Editing an antibody Fv against a DUF86 domain-containing protein

The target was the DUF86 domain-containing protein of Schaalia cardiffensis: MTRESVSVEELIAALNELKAQVEWIVERGHGAFVASTSEAGVLQLAASHAVIRLQAIIEDFPEGFTQNNSDLPFPLVRGMRNRMAHGYHEIDPQILWRTAERDLPDLIESLLHHLDSSQ

The starting Fv, with heavy (HC) and light (LC) chains each numbered sequentially, was: VH: DVQLVESGGGLVQPGGSRKLSCAASGFTFSNYHMHWVRQAPEMGLEWVAYIKPYNGKKYYGDTVKGRFTISRDNPKNTLFLQMTSLRSEDTAMYYCARAPPFMGINYGFMDYWGQGTSVTVSS VL: NIMLTQSPSSLAVSAGERVTMSCKSTQSLLRLFGQKNILAWYQQKPGQSPKLLIYWASTRASGVPDRFTGSGSGTDFTLTINSVQPEDLAVYYCHQNFGLSTFGGGTKLEIK

Structure prediction before any mutation:
């Protein structure tokens, strides 16, 4: 089954929605995120899934975007996604916090900037 | 050639205000994370603030939060530090520094520093 | 905040000697993205601005002589100068940006 192309407008919308979700997670605070609670477990699960979602969005990018923007860290995002997909091996909550708090927002904003510029 | 040139320092009274500028050239300023770092006389380095490219989100050290404001004017390639409610402990050399972009991500280091501008808070 | 403790605070050596200095962090600086330790070393010669020597714990910045070597991982990091030269007179600072930036207290190197 061949996947239909996704418009740049749809990619921008998906990235903005993901950014808002990551920001919401971070707004709960570091303490809530790393605690030994059910709430922390849910927040960590959501942060891990945000990486998976980001890789899926990137896979829908226009043909040639990866080549024209080869300085973007696409292989590293794929590597992170693969680690998150093995969810029965816990990732250090402190490392996952920095991923959600800094790396994901930085990358999403850079992708949004470059997608807007390519139009 | 990369250049970062700070200005706006000088003598100021306690409780006063001062705005520092950093003029940038030789690189695409709007893509860089930009920092202010200070050094009190005969002391070590203290990080003051940084500002992200693109969305301009700002972060501050605990000793200056609420008193200092970092900002940037990307069309003019200029970084600013607005200082208010100055104290004697704010006496220092103030450096601006850039952190190189790698795919929009902060590499976690400052690869070029300006010469600094001196601020003295004294009555 | 992540604290960095440098040791020794100062040392004096003869030119040609090997020097090591330590930087210890209160928490791991290893970032999942790229598997990098977000630790840098800066050199500040008298009267000058700091200059980047080493980033990501072990990568030399452009133009830095190969006598400067960074090593370590996690919480323990070392800067080594294999054959100290007179122009290496400086204070050396370690710096982390895994969280909000902080600097170590510095190690002053004198040559004599």
């Amino acid at each position: 089954m061949t996947r239909e192309s996704v418009s740049v407008e749809e990619l921008i919308a998906a990235l903005n929605e993901l950014k808002a979700q990551v920001e919401w997670i971070v707004e709960r605070g570091h303490g809530a995120f790393v605690a030994s609670t059910s709430e922390a477990g849910v927040l960590q699960l959501a942060a891990s899934h945000a990486v998976i979602r980001l890789q899926a969005i990137i896979e829908d990018f226009p043909e040639g975007f990866t080549q024209n923007n080869s300085d973007l860290p696409f292989p590293l995002v794929r590597g992170m996604r693969n680690r998150m997909a093995h969810g029965y091996h816990e990732i250090d909550p402190q490392i996952l916090w920095r991923t959600a708090e800094r790396d994901l927002p930085d990358l999403i904003e850079s992708l949004l900037h470059h997608l807007d510029s390519s139009q | 050639d990369v250049q970062l040139v700070e200005s706006g320092g000088g003598l100021v009274q306690p409780g006063g205000s001062r705005k520092l500028s950093c003029a940038a050239s030789g690189f695409t300023f709007s893509n860089y994370h930009m920092h202010w770092v200070r050094q009190a006389p005969e002391m070590g380095l203290e990080w003051v603030a940084y500002i992200k490219p693109y969305n301009g989100k700002k972060y501050y050290g605990d000793t200056v939060k609420g008193r200092f404001t970092i900002s940037r004017d990307n069309p003019k390639n200029t970084l600013f530090l607005q200082m208010t409610s100055l104290r004697s402990e704010d006496t220092a050399m103030y450096y601006c520094a850039r952190a190189p972009p790698f795919m929009g991500i902060n590499y976690g280091f400052m690869d070029y520093w300006g010469q600094g501008t001196s601020v003295t808070v004294s009555s | 905040n992540i604290m960095l403790t440098q040791s020794p605070s100062s040392l004096a050596v003869s030119a040609g000697e090997r020097v090591t200095m330590s930087c210890k962090s209160t928490q791991s600086l290893l970032r999942l993205f790229g598997q990098k330790n977000i630790l840098a070393w800066y050199q500040q010669k008298p009267g000058q601005s700091p200059k980047l020597l080493i980033y990501w714990a072990s990568t030399r910045a452009s133009g830095v002589p190969d006598r400067f070597t960074g090593s370590g991982s996690g919480t323990d990091f070392t800067l080594t100068i294999n054959s100290v030269q007179p122009e290496d007179l400086a204070v050396y600072y370690c710096h982390q940006n895994f969280g909000l930036s902080t600097f170590g207290g510095g190690t002053k190197l004198e040559i004599k």

Every structure and binding outcome here came from prediction, and nothing was measured.

Step 1 combined HC Y50F in CDR-H2, LC L32V and F33P in CDR-L1, and LC F98L in CDR-L3. The starting design could not be placed reliably on the target, so the old residues had no known partners. The variant ranked lower and was dropped. Its placement was also uncertain, leaving no contacts to explain the result.

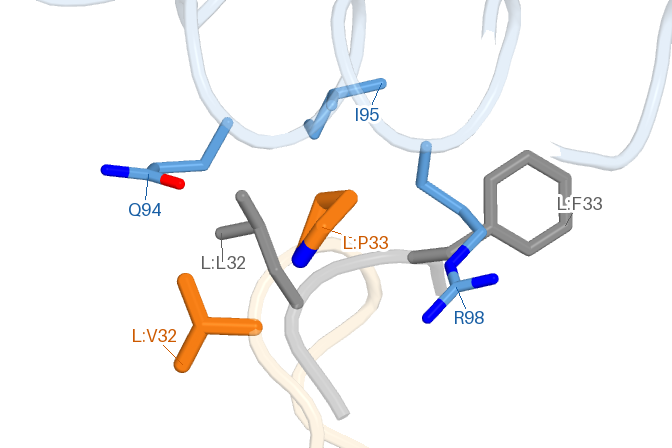
LC F33P and L32V near target Q94, I95 and R98, with the old binder laid onto the new pose, old side chains gray, new ones orange and target residues blue. Each close-up shows one of several predicted models, with close polar atoms joined by dashes; a bond that most other predictions lack is treated as absent in the text.

Step 2 made HC N55S in CDR-H2, HC M103I in CDR-H3, and LC N97D and G99S in CDR-L3, again without known contacts. Predicted affinity was far higher, and this became the running best. A defined interface appeared. HC S55 hydrogen-bonded to target E109, while LC D97 formed a salt bridge and a backbone hydrogen bond with target R102. HC I103 brushed target D71, L72, P73 and S110, and LC S99 grazed target R98 and E101. The polar pairings plausibly helped fix the orientation, though no edit was tested alone.

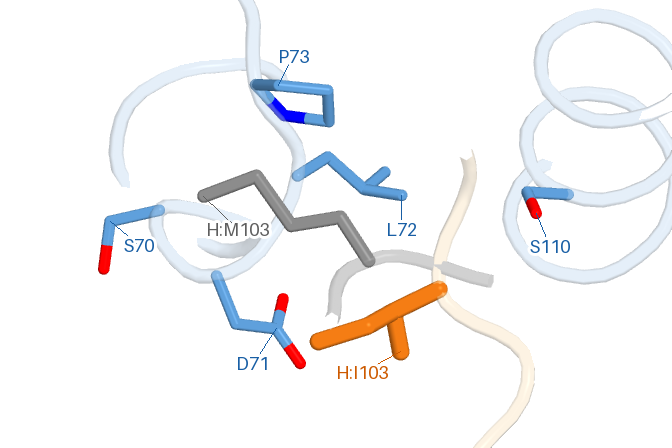
HC M103I beside target S70, D71, L72, P73 and S110.

Step 3 introduced HC S55A with LC L32G and F33A. HC S55 had hydrogen-bonded to target E109, LC L32 had rested against target M80, I91 and I95, and LC F33 had contacted target L76, V77, M80, T99, D103 and L107. The set was predicted to be strongly deleterious and was discarded. The pose became unreliable, perhaps because a hydroxyl and much nonpolar surface were removed together.

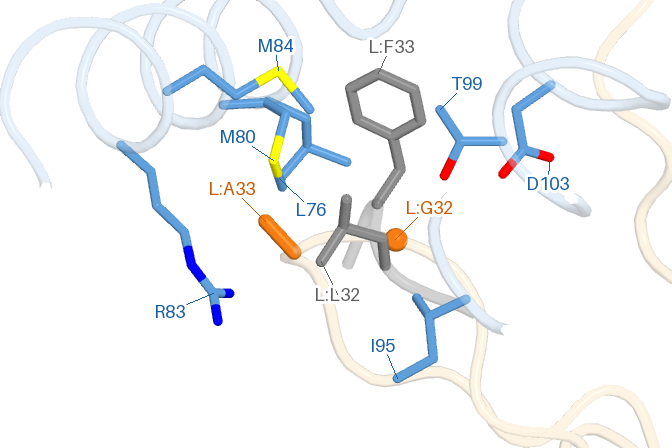
LC F33A and L32G, laid onto the earlier design's pose, near target L76, M80, R83 and I95.

Step 4 tried HC F102S and Y107F, both in CDR-H3, with LC F33R and D97N. HC F102 had lain against target D106 and E109, and HC Y107 had touched target R102 and hydrogen-bonded to target D103. LC F33 had occupied its largely hydrophobic patch, and LC D97 had paired with target R102. The variant ranked far lower and was not kept. No dependable pose remained. Placing a charge among nonpolar residues and neutralizing a salt-bridge partner were both plausible costs.

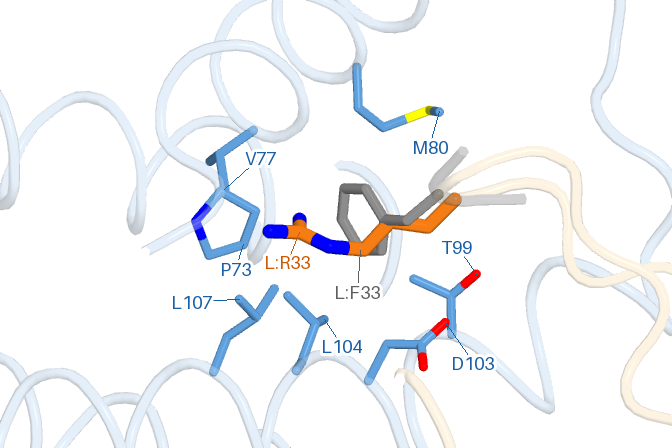
LC F33R, laid onto the earlier design's pose, among target P73, V77, M80 and L107.

Step 5 made a single edit in CDR-L1, LC R31W, where the arginine had touched target D103. It was predicted to be beneficial and was carried forward. The tryptophan lay against target R98 and D103 and hydrogen-bonded to the latter. An indole can probably serve both neighbors, offering a flat face to arginine and an NH to aspartate. Elsewhere, HC I103 gained a backbone hydrogen bond to target S110, while HC Y107 lost its contacts with target R102 and D103.

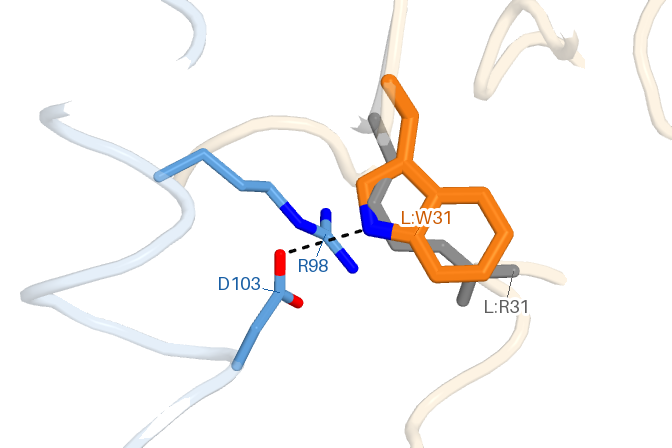
LC R31W with target R98 and D103.

Step 6 paired HC I105Y in CDR-H3 with LC F98W. HC I105 had sat against target P73 and L107, and LC F98 against target Q94 and R98, with a backbone hydrogen bond to the latter. The pair was predicted to be neutral, so the running best stood. LC W98 kept those contacts and reached target I95, but HC Y105 had no consistent partner, and the bond from HC I103 to target S110 disappeared. Gains and losses may have canceled.

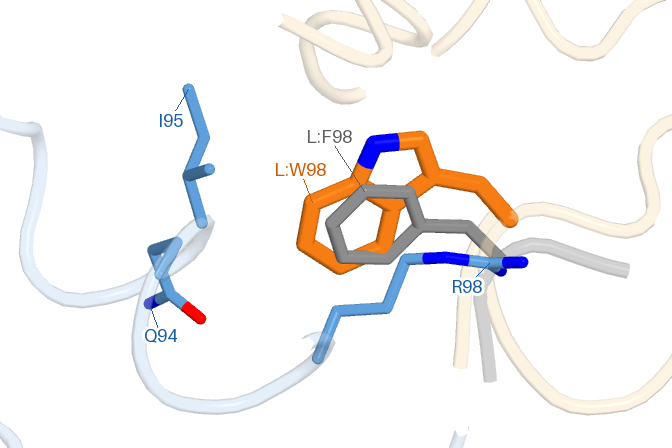
LC F98W beside target Q94, I95 and R98.

Step 7 brought together HC M110F in CDR-H3 and LC Q35G and I38L in CDR-L1. Of the old residues, only LC I38 had reached the target, grazing R98. This design was predicted to bind more tightly and became the running best. LC L38 still only grazed that arginine, the other new residues stayed clear of the target, and some HC contacts were lost. The contacts did not explain the gain.

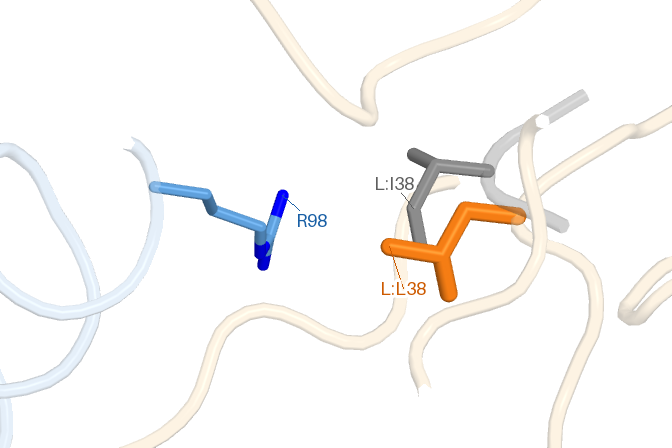
LC I38L near target R98.

Step 8 changed CDR-L1 with LC W31E, F33L and L38I. LC W31 had engaged target R98 and D103, LC F33 had touched target L76 and M80, and LC L38 had skimmed target R98. Predicted affinity was much lower, and the edits were dropped. LC L33 still met target L76 and M80 and added V77, while LC I38 behaved like its predecessor. LC E31, however, lost the tryptophan's contacts and put a negative charge near target D103. Repulsion was a likely contributor, though it was not isolated.

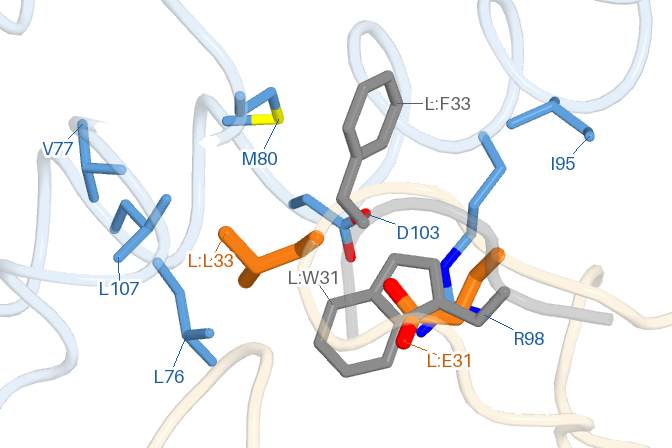
LC F33L and W31E near target L76, V77, M80, R98 and D103.

Step 9 tested LC F33P alone, replacing the ring that lay against target L76 and M80. The edit was predicted to be very harmful and was rejected. The binder could no longer be placed with certainty. Proline offers less reach and constrains the backbone, and either property could have unseated the loop.

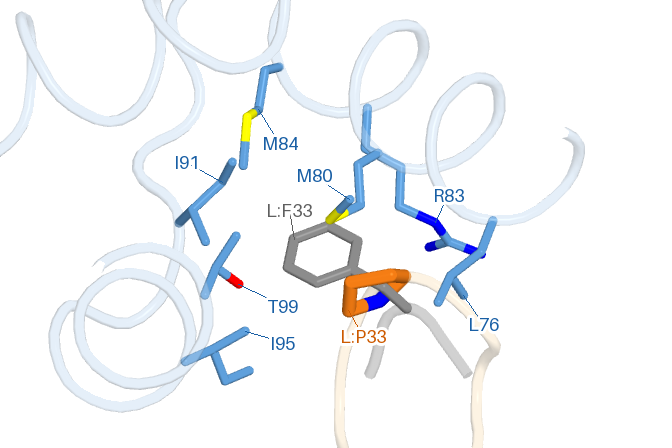
LC F33P near target L76, M80, R83 and I95.

Step 10 made HC P53A in CDR-H2 and HC F102K. The proline had no regular target partner, and the phenylalanine had touched target D106. The variant ranked higher and took over as the running best. HC A53 remained out of contact, while HC K102 formed a salt bridge with target D71. HC H33 also gained a hydrogen bond to target D106, and HC S55 and I103 regained contact with target E109 and L72, respectively. Lysine plausibly suited these acidic surroundings, although the alanine may have contributed by altering its loop.

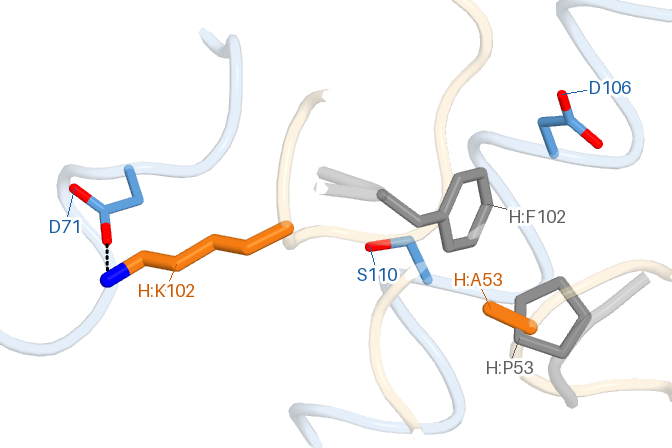
HC F102K and P53A with target D71, D106 and S110.

Step 11 applied LC F33P to this new background, in which the phenylalanine contacted target P73, L76, V77, M80 and L107. The variant was predicted to bind much more weakly and was set aside. A pose persisted, but the proline reached only target M80, suggesting that it left most of the patch uncovered.

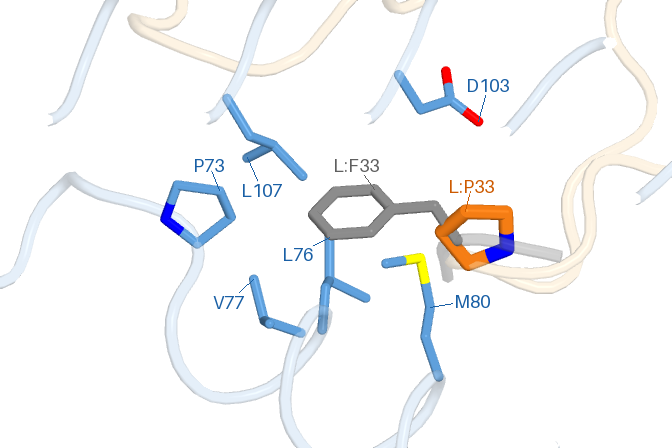
LC F33P among target P73, L76, V77, M80 and L107.

Step 12 replaced the same phenylalanine through LC F33I. Predicted affinity was lower, so the running best was unchanged. The isoleucine touched target L76, M80, D103 and L107, and both it and LC L32 made backbone hydrogen bonds to target R83. It missed target P73 and V77, however, and HC S55 lost its packing against target E109. The penalty was milder than with proline, suggesting that a branched hydrophobe only partly replaced the broad ring.

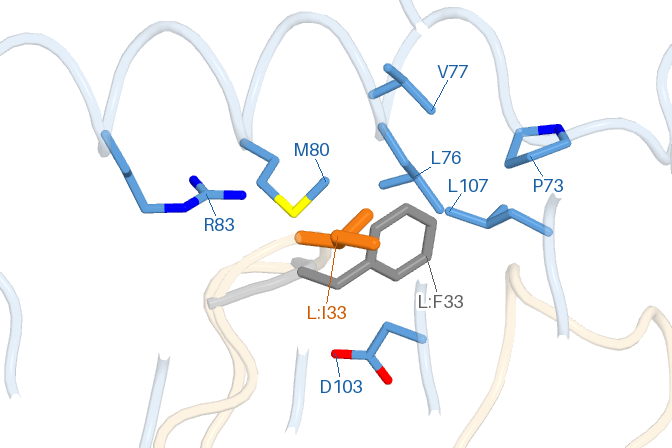
LC F33I with target P73, L76, V77, M80, R83 and L107.

Step 13 combined HC K52R in CDR-H2 with LC G34I in CDR-L1. The lysine had formed salt bridges with target D106 and E109, and the glycine had just brushed target L76. The pair was predicted to be strongly deleterious and was not retained. HC R52 touched target P105 and D106 but kept only the bridge to E109. LC I34 pressed against target L76, and LC F33 gained target R83, M84 and I95. Meanwhile, HC I103 lost its contacts with target D71 and S110, and LC L30 lost target I95. Either larger side chain may have shifted the fit.

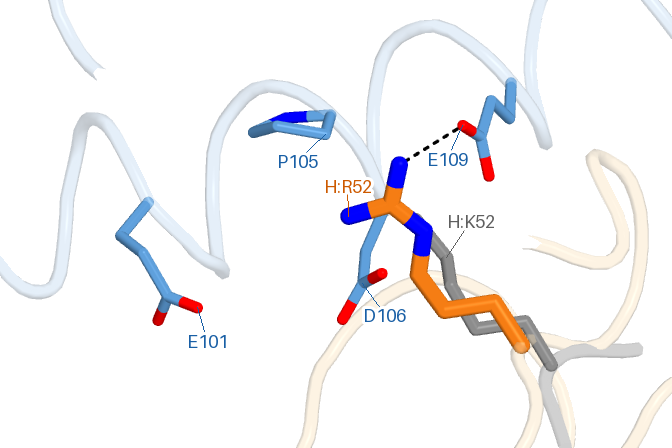
HC K52R beside target E101, P105, D106 and E109.

Step 14 joined LC F33P to LC A61Y in CDR-L2. The phenylalanine had covered its hydrophobic patch, whereas the alanine had no lasting target contact. This variant ranked far lower and was discarded. LC P33 reached only target M80 and I95, and LC Y61 found no partner. LC W31 and L38 gained some packing, but CDR-H3 lost its bonds to target D71 and S110 and its contact with target L107. Given the earlier single edits, proline was the likely cause.

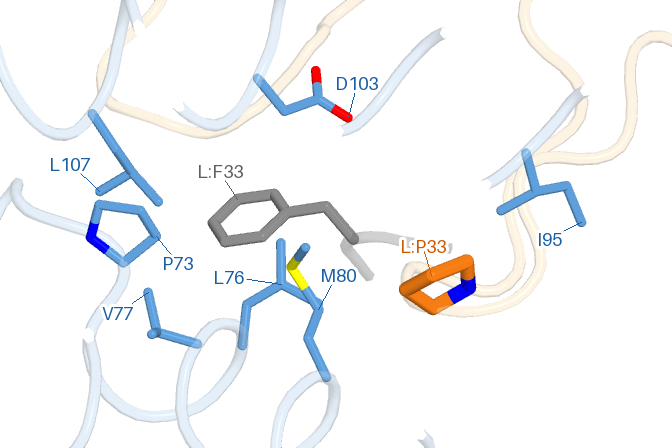
LC F33P near target P73, L76, V77, M80 and I95.

The overall best was the design from step 10, which ranked far higher than the start and had a confidently modelled interface. It carried HC P53A, N55S, F102K, M103I and M110F, and LC R31W, Q35G, I38L, N97D and G99S.

Its sequence was: VH: DVQLVESGGGLVQPGGSRKLSCAASGFTFSNYHMHWVRQAPEMGLEWVAYIKAYSGKKYYGDTVKGRFTISRDNPKNTLFLQMTSLRSEDTAMYYCARAPPKIGINYGFFDYWGQGTSVTVSS VL: NIMLTQSPSSLAVSAGERVTMSCKSTQSLLWLFGGKNLLAWYQQKPGQSPKLLIYWASTRASGVPDRFTGSGSGTDFTLTINSVQPEDLAVYYCHQDFSLSTFGGGTKLEIK

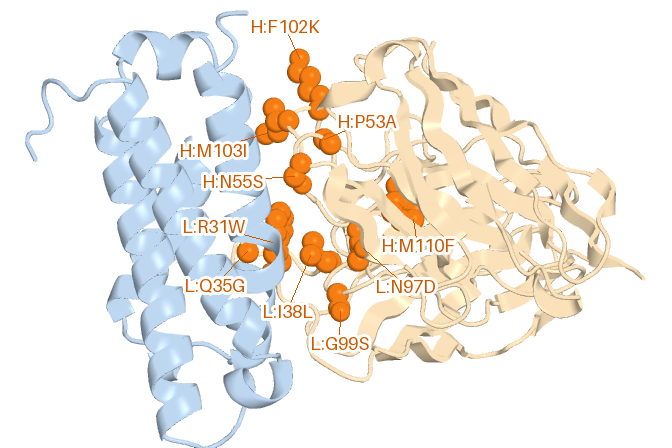
The whole final complex, with the target pale blue, the binder pale orange and side chains that differ from the start as orange spheres.

The predictions favored phenylalanine at LC 33, covering target P73, L76, V77, M80 and L107, and tryptophan at LC 31, between target R98 and D103. These had the clearest support from single edits. Nonpolar LC L30, L32 and F98 gathered around target I95, while HC I103 and I105 flanked target P73, and HC Y54 lay against target S110, H113 and H114.

Around this core, the favored designs matched the target's charges, though that evidence came from combined edits. HC K52 met target D106 and E109, HC K102 met target D71, and LC D97 met target R102. HC H33 and S55 supplied hydrogen bonds to target D106 and E109, respectively.

The predictions argued most clearly against proline at LC 33, and less strongly against isoleucine. More tentatively, they disfavored a charge there, an acid at LC 31, shrinking LC L32, and enlarging HC K52 and LC G34 together.